The target is a dehydratase from Novosphingobium.

Target sequence: MAGKYFDQWQVGDRIAHEIRRTVTETDNLLFTVMTHNPQPLHIDAEAAKASEFGQILVNGTFTFALMIGLSVGETTLGTLVANLGYDKLVMPAPVFIGDTMRATSEVVELRASNSRPNAGVVTFRHELINQRDEVVCRCLRSAMLMKTPLKTDTVPVGP

Starting nanobody, numbered sequentially along the chain: QVQLQESGGGTVQPGGSLKLSCSAAPESYRLIGVMGWFRQAPGQEREFVAGIRLRLGKTYYADSVKGRFTISRDNAMNAVYLQMNSVKAEDTAVYYCAASQDFMAVDWDYMEYYWGQGTQVTVSS

Predicted complex (target, then binder):
């Protein structure tokens, strides 16, 4: 498990996630077709060339999904009870095919769960950043995480 | 919150020039997708003057200032500038810096902005 339990997080904790990802034409085309957002800006190179952007604009919802996905392995993988929601999603810069992305996460809030005594809510600030150090996507994600299981004196080992 | 700091206002003669500046703290500036200038004359509604997409550098102008005003950016200084040339009496107004965290500036008049405090520009002989 690469994620952490609720009680292992502190406000101000910051992770520069290890996996980087180059956005490909296939990523954008497949996502656009699967999610039924076939705006010419995303799929018609001639229309995109004529646009303010001058080239194919990667689907913004793909960008959002990639940001979350790059963060999961080092935040919530294996400790998540539920995602409670996303807030304050902004996209300050466009994403183009060939851009290479990295993600960061910062803990901005911790809140004990009133309805689940063995869980708590961590609010992460996630960012996706390109090879030019431009923020292309940012949000707050509220995740309900398990607390560390109660320790016993016994260590589960073989005979 | 984005805090915008304007400067450069003042009095200028008709046909003269003036340069306005607007900056933000580095942490705010890195999350700004578009910046621009609006103006408001007494008894008038606030109107768009010029805008720029910070990461692409593409610029936009109201018809009334096209060819006379130039918006530019300096990402290293976390600032945008409005160079006002060949000013006219009708350019007299309070000029407001505006910023949005969305890189899509489809309609400058209807976007939600963070606003500066305003700087007075007076064109008089």
């Amino acid at each position: 498990m690469a994620g952490k339990y609720f009680d292992q997080w502190q406000v101000g904790d910051r992770i520069a996630h290890e996996i980087r990802r180059t956005v490909t034409e296939t990523d954008n085309l497949l996502f656009t077709v699967m999610t039924h957002n076939p705006q010419p800006l995303h799929i018609d190179a001639e229309a995109a060339k004529a646009s303010e952007f001058g080239q194919i604009l990667v689907n913004g919802t793909f960008t959002f999904a990639l940001m979350i996905g790059l963060s999961v392995g080092e935040t919530t993988l294996g400790t998540l009870v539920a995602n409670l929601g996303y807030d304050k999603l902004v996209m300050p810069a466009p994403v183009f095919i060939g851009d290479t992305m990295r993600a960061t996460s910062e803990v901005v809030e911790l809140r004990a769960s009133n309805s689940r005594p063995n869980a708590g809510v961590v609010t992460f600030r996630h960012e996706l950043i390109n090879q030019r150090d431009e923020v292309v996507c940012r949000c707050l994600r509220s995740a309900m995480l398990m607390k560390t299981p109660l320790k016993t004196d016994t260590v589960p080992v073989g005979p | 919150q984005v805090q915008l700091q304007e400067s450069g206002g003042g009095t200028v003669q008709p046909g003269g020039s003036l340069k306005l500046s607007c900056s933000a703290a580095p942490e705010s500036y890195r999350l700004i997708g578009v910046m621009g200038w609006f103006r408001q004359a007494p008894g008038q509604e606030r109107e768009f003057v010029a805008g720029i997409r910070l990461r692409l550098g593409k610029t936009y102008y109201a018809d009334s200032v096209k060819g006379r005003f130039t918006i530019s950016r300096d990402n290293a200084m976390n600032a945008v500038y409005l160079q006002m040339n060949s000013v006219k009496a009708e350019d007299t107004a309070v000029y407001y810096c505006a910023a949005s965290q969305d890189f899509m500036a489809v309609d400058w008049d209807y976007m939600e902005y963070y606003w500066g405090q305003g700087t007075q520009v007076t064109v008089s002989s």

All structures and effects described here come from computation, not from experimental measurement.

## Round 1: D107N

The binder mutation D107N is predicted to be favorable for binding. Position 107 lies in CDR3, and neither the aspartate nor the asparagine makes steady contact with the target. The mutation removes a negative charge while keeping nearly the same shape. Elsewhere, binder Y60 stops resting against target E52, although their hydrogen bond remains. These contacts do not explain the gain. The variant becomes the reference, the best design so far, on which the next mutation is made.

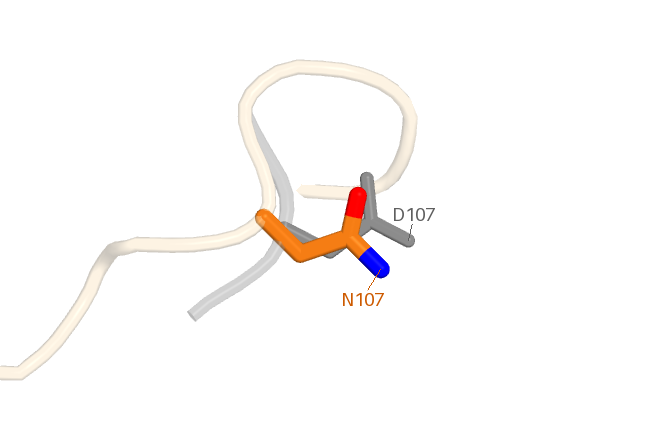
D107N, with the old side chain in gray and the new in orange; target residues, blue in the close-ups, are too distant to appear here. In every panel, a dashed line is a polar contact in that particular model; the text counts only contacts that most of the models share.

## Round 2: F103L

With F103L, the nanobody is likely a far poorer binder than the reference. F103, in CDR3, nestles among target loop residues F53, L57, M91, P92, A93 and P94, and its backbone forms a hydrogen bond with the backbone of M91. With leucine, no reliable bound arrangement is found.

Leucine is also hydrophobic, but it is smaller and lacks a flat ring. The result suggests that this nonpolar site needs the size and shape of phenylalanine, which may also steady the backbone hydrogen bond. F103 stays.

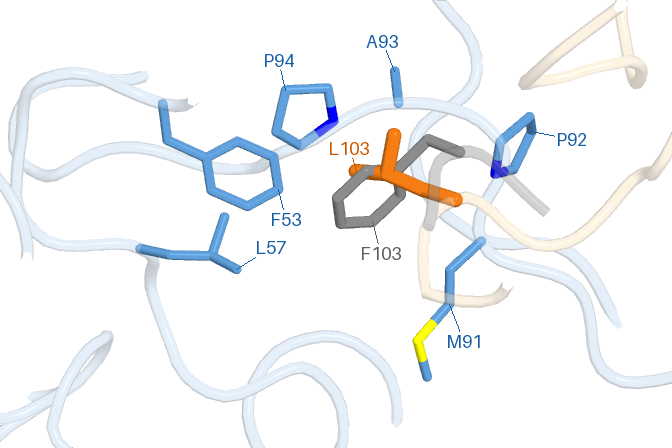
F103L beside target F53, L57, M91, P92, A93 and P94.

## Round 3: R30I and L31V

Following R30I and L31V, the complex shows severely impaired binding in the prediction. Both positions are in CDR1. In the reference, R30 forms a salt bridge with E127 on a target strand, while L31 lies against target P92, V135 and R138. The variant cannot be placed on the target with confidence.

Isoleucine cannot form a salt bridge, and valine has less reach than leucine. Either change could loosen CDR1, and their effects cannot be separated here. Neither is kept.

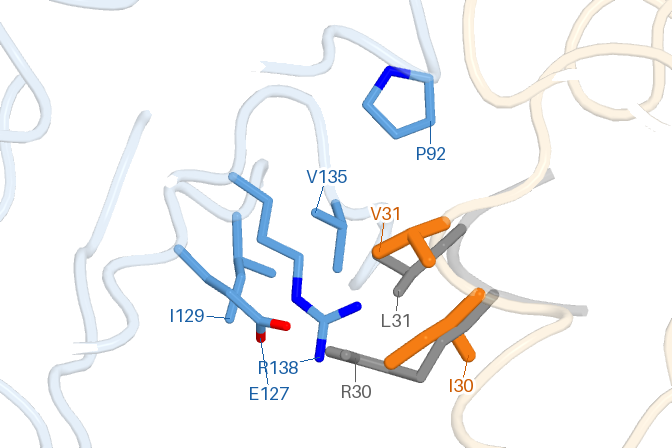
R30I and L31V with target P92, E127, I129, V135 and R138.

## Round 4: A105V

A105V is a probable wash for binding to the target. This CDR3 position has no lasting contact with the target as either alanine or valine, so the extra methyl groups apparently find nothing to bury themselves against. The reference keeps A105.

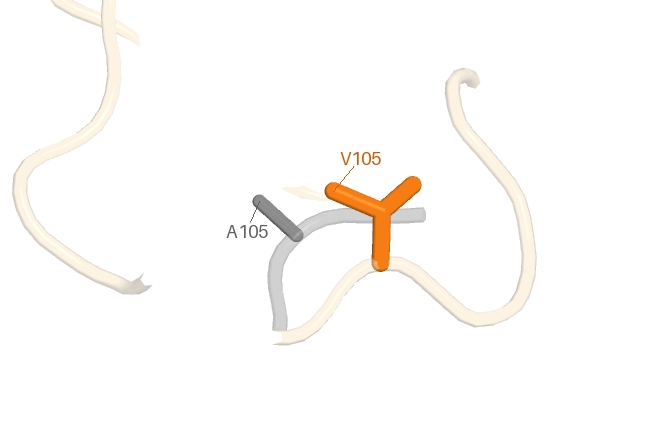
A105V, with no target residue near enough to be drawn.

## Round 5: L56W and K58V

For binding to the target, L56W and K58V together are predicted to be very harmful. In the reference CDR2, L56 fits against a nonpolar patch formed by target F53, P94 and F96, and K58 lies along target E52. The variant has no dependable binding geometry.

Tryptophan may be too bulky for the space that leucine occupies. Valine, short and nonpolar, may be a poor neighbor for glutamate. The loss could come from either or both, and the pair is discarded.

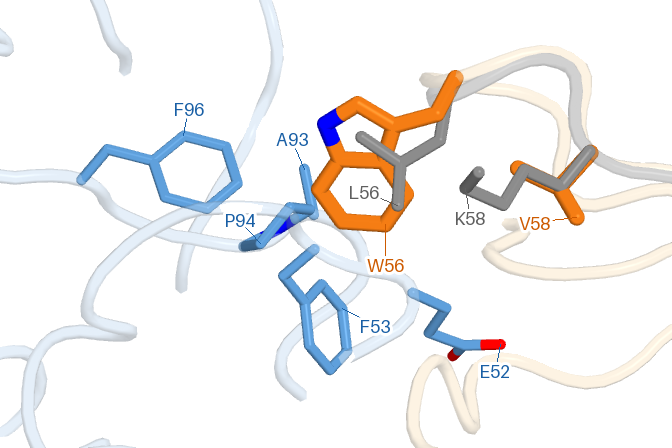
L56W and K58V, overlaid on the reference pose, with target E52, F53, A93, P94 and F96.

## Round 6: R53K

R53K is predicted to have essentially no effect on binding. Binder R53, in CDR2, forms a salt bridge with target E52. Lysine preserves that bridge and also rests against the glutamate side chain. The exchange suggests that either long, positively charged residue can serve here, and that the added contact is worth little. The reference retains R53.

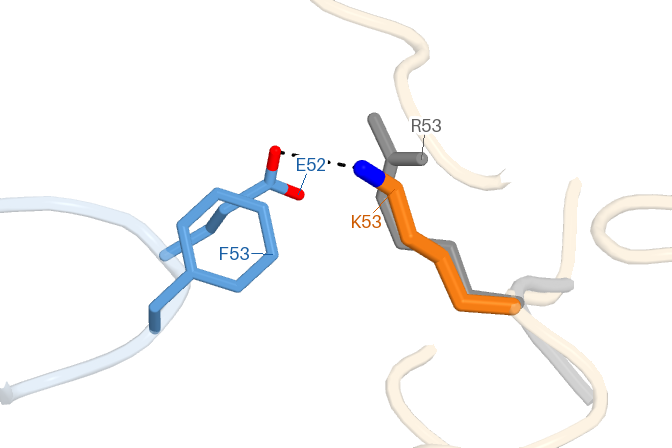
Binder R53K next to target E52 and F53.

## Round 7: R53L and F103L

A nanobody carrying R53L and F103L is likely a much poorer binder than the reference. R53L removes the charge that pairs with target E52, while F103L takes the aromatic ring out of the site between target F53 and the M91–P94 loop. No credible bound pose emerges.

F103L does comparable damage alone in round 2, so this result says little about leucine at binder position 53. Both mutations are dropped.

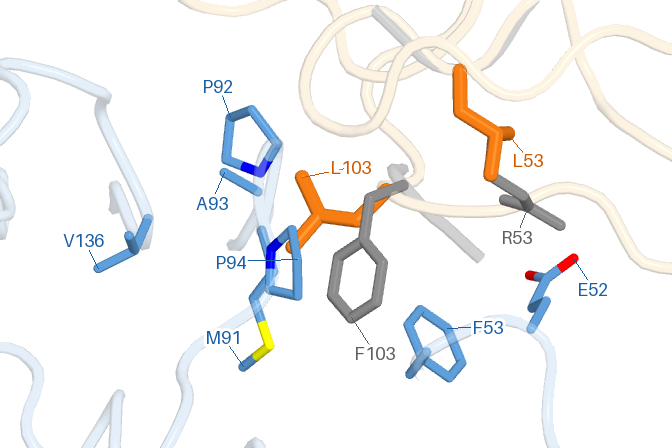
R53L and F103L, superimposed on the reference pose, with target E52, F53, M91, P92, A93, P94 and V136.

## Round 8: S100N and D102N

Following S100N and D102N, the modelled complex shows improved binding. Both positions are in CDR3. Residue 100 makes no steady target contact before or after. D102 only grazes target M91, whereas N102 forms a hydrogen bond with its backbone.

An asparagine amide can donate a hydrogen bond, which a charged aspartate cannot, and it is less costly to shield from water. That makes D102N a plausible source of the gain, although a contribution from S100N cannot be excluded. Both mutations enter the reference.

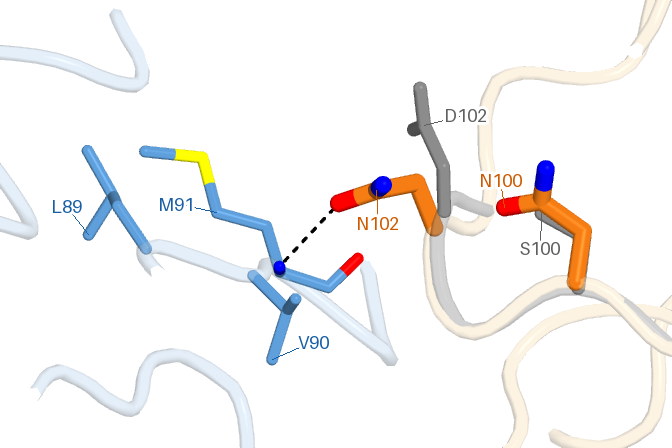
S100N and D102N near target L89, V90 and M91.

## Round 9: L54V

L54V probably leaves binding about where it was. Although position 54 sits between interface residues of CDR2, neither leucine nor valine engages the target consistently. Binder K58 loses its close contact with target E52, at no evident net cost. L54 is retained.

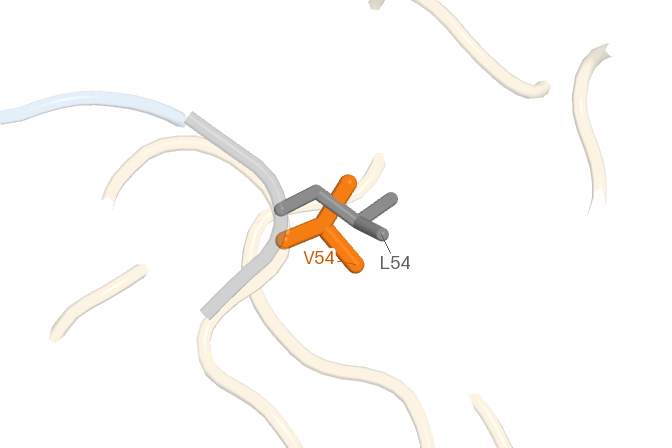
L54V, which has no target residue within drawing range.

## Round 10: K58H

For binding to the target, K58H is predicted to be beneficial. K58 lies against target E52. Histidine maintains that contact and adds a hydrogen bond to the backbone of E52. Nearby, binder R53 settles against target F53.

The imidazole ring is shorter and less flexible than the lysine side chain, and it may hold a hydrogen-bonding group in a better position for this target loop. H58 is carried forward.

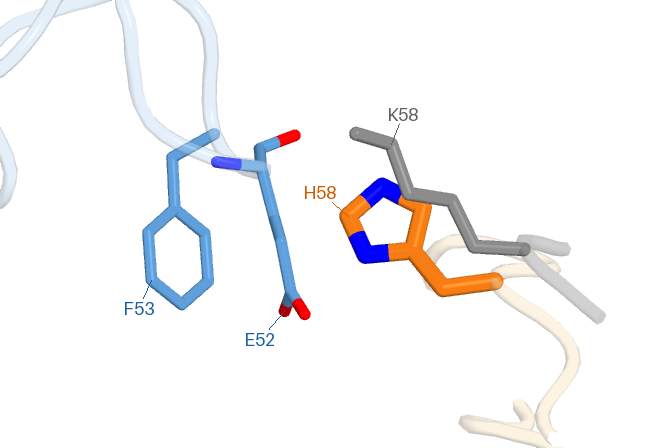
K58H alongside target E52 and F53.

## Round 11: G33D and N102K

The combination of G33D and N102K is predicted to be strongly unfavorable. In the reference, G33 of CDR1 just brushes target P92. N102 of CDR3 leans on target V90 and hydrogen-bonds to the backbone of M91. With both replaced, the position of the nanobody becomes uncertain.

Each mutation puts a larger, charged side chain beside a mostly nonpolar stretch of the target. Crowding or the cost of burying a charge could explain the loss, but neither mutation can be singled out. The reference is unchanged.

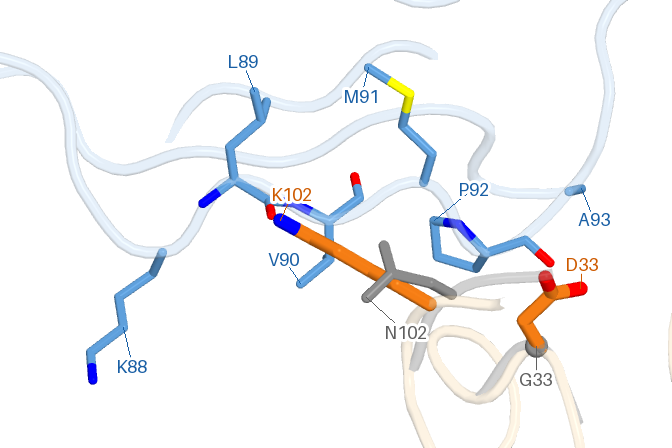
G33D and N102K, laid over the reference pose, with target K88, L89, V90, M91, P92 and A93.

## Round 12: L31I and Y110N

With L31I and Y110N, the nanobody is likely a better binder than the reference. By this stage, L31 in CDR1 has steady contact only with target V135. Isoleucine touches both V135 and R138. Position 110, in CDR3, has no regular target partner as either tyrosine or asparagine, and binder N102 loses its contact with target V90.

Isoleucine has the same size as leucine but branches closer to the backbone, which may suit this surface better. An indirect effect of Y110N remains possible. Both mutations are adopted.

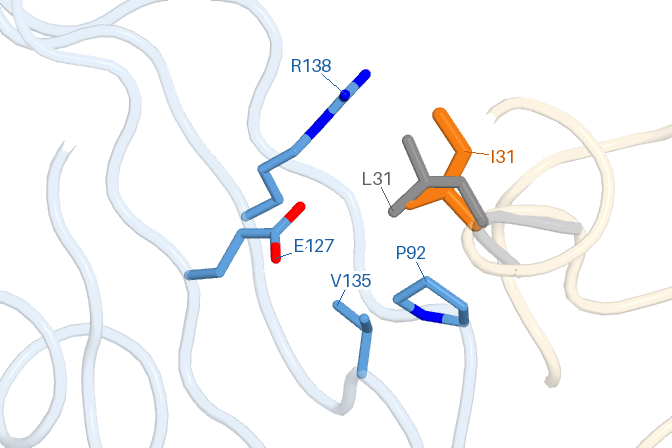
L31I with target P92, E127, V135 and R138.

## Round 13: L56R and Y60R

Following L56R and Y60R, the complex shows greatly impaired binding in the prediction. In CDR2, R56 still reaches target P94 and F96, but it loses the contact that leucine makes with target F53 and brings a positive charge close to target R132. R60 gives up the tyrosine's hydrogen bond to target E52 and finds no steady partner.

Charge repulsion, poorer nonpolar contact and the missing hydrogen bond may all contribute. An arginine introduced near a glutamate does not necessarily form a salt bridge. Neither mutation is kept.

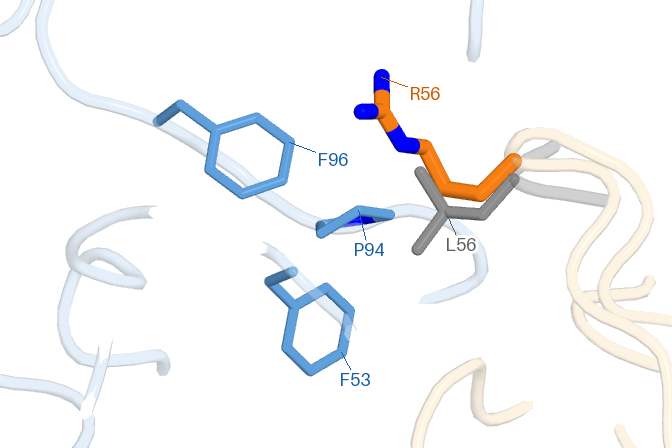
L56R against target F53, P94 and F96.

## Round 14: Y60I

Y60I is a probable impairment of binding. Binder Y60 hydrogen-bonds to target E52, whereas isoleucine makes no lasting contact with the target. As a single mutation, it isolates the value of the tyrosine, whose long ring presumably delivers a hydroxyl group to the glutamate. Isoleucine has neither the reach nor the polar group. Y60 stays.

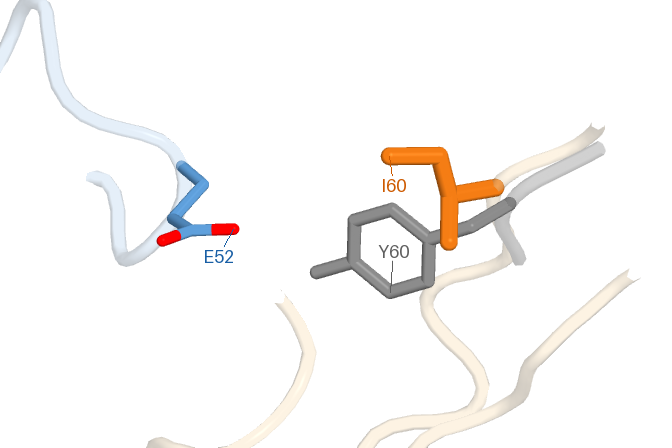
Y60I and target E52.

## Round 15: R30Y and Y60S

For binding to the target, R30Y with Y60S is predicted to be highly detrimental. In CDR1, Y30 replaces the salt bridge to target E127 with a hydrogen bond and lies against E127 and V135. In CDR2, S60 loses the hydrogen bond to target E52. Binder R53 also parts from target F53, and binder L56 from target F96.

Serine has a hydroxyl group but appears too short to use it here. As in round 14, losing Y60 probably accounts for some of the decline, and losing the salt bridge may add to it. The pair is rejected.

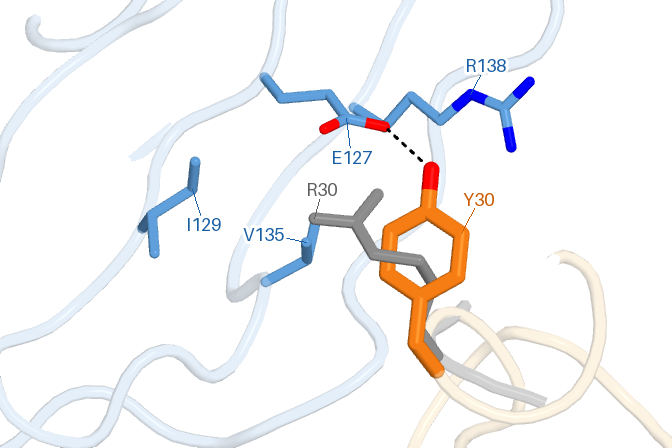
R30Y with target E127, I129, V135 and R138.

## Round 16: R53L and F103V

R53L together with F103V is predicted to be very unfavorable. In the reference, binder R53 pairs with target E52 and rests on target F53, while binder F103 occupies the adjoining nonpolar site. The variant yields no trustworthy complex.

Valine is smaller still than the leucine of round 2, so an underfilled site is a likely explanation. The separate cost of R53L remains unknown, and the reference stands.

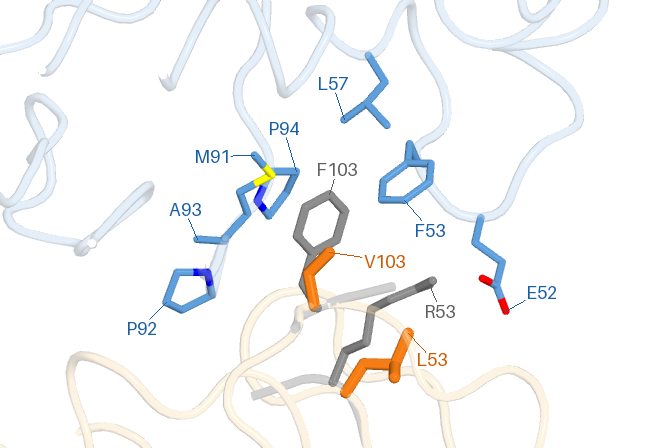
R53L and F103V with target E52, F53, L57, M91, P92, A93 and P94.

## Round 17: R55Y and H58K

With R55Y and H58K in CDR2, the nanobody is likely a far poorer binder than the reference. R55 lies against target A93 and E134. Tyrosine keeps those contacts, extends to P94 and F96, and hydrogen-bonds to target R132. K58 stays against target E52 but exchanges histidine's backbone hydrogen bond for a salt bridge. Binder R53 gains closer contact with E52, while binder L56 loses its hold on P94 and F96.

Y55 may displace L56 from its patch, so the new contacts could come at the expense of better ones. H58K also reverses the favorable mutation of round 10. The loss cannot be apportioned between them, and neither is kept.

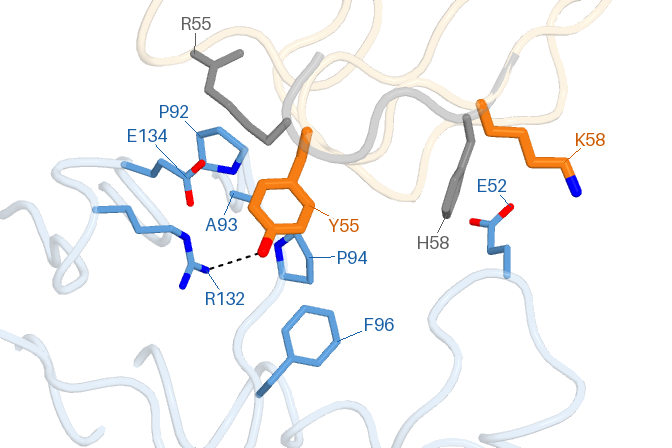
R55Y and H58K with target E52, P92, A93, P94, F96, R132 and E134.

## The final design

The best design overall is the reference established in round 12. It carries L31I, K58H, S100N, D102N, D107N and Y110N, has a confidently modelled interface, and is predicted to bind far better than the starting nanobody.

Final sequence: QVQLQESGGGTVQPGGSLKLSCSAAPESYRIIGVMGWFRQAPGQEREFVAGIRLRLGHTYYADSVKGRFTISRDNAMNAVYLQMNSVKAEDTAVYYCAANQNFMAVNWDNMEYYWGQGTQVTVSS

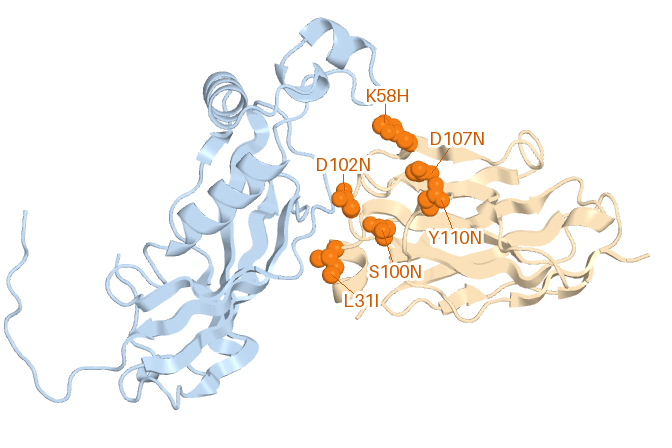
The final complex, with the target in pale blue, the binder in pale orange and side chains that differ from the start as orange spheres.

## What the target wants

The predictions favor phenylalanine at binder position 103, filling the site formed by target F53, L57 and M91–P94 and pairing with the backbone of M91. Binder Q101 and M104 flank it, touching target V90 and F53 respectively, though neither is varied here. Nonpolar side chains of moderate size suit the neighboring surfaces: L56 against target F53, P94 and F96, and I31 against target V135 and R138. Binder R55 borders the site at target A93 and E134.

Around these nonpolar contacts, the predictions favor well-placed partners for the target's glutamates. Target E52 is served by arginine or lysine at binder position 53, histidine at 58 and tyrosine at 60, while target E127 pairs with binder R30. Asparagines at binder positions 100, 102, 107 and 110 accompany predicted gains, but none is among the final design's steady contacts, and only D107N is tested alone.

The clearest changes to avoid are shrinking F103 and replacing Y60. Evidence from paired mutations also cautions against a bulky or positive residue at binder position 56, tyrosine at 55, new charges at 33 and 102, and loss of the charge at 30 or 53. Additional contacts are not enough in themselves, and the predictions favor small adjustments that leave the existing hydrophobic fit and polar pairings intact.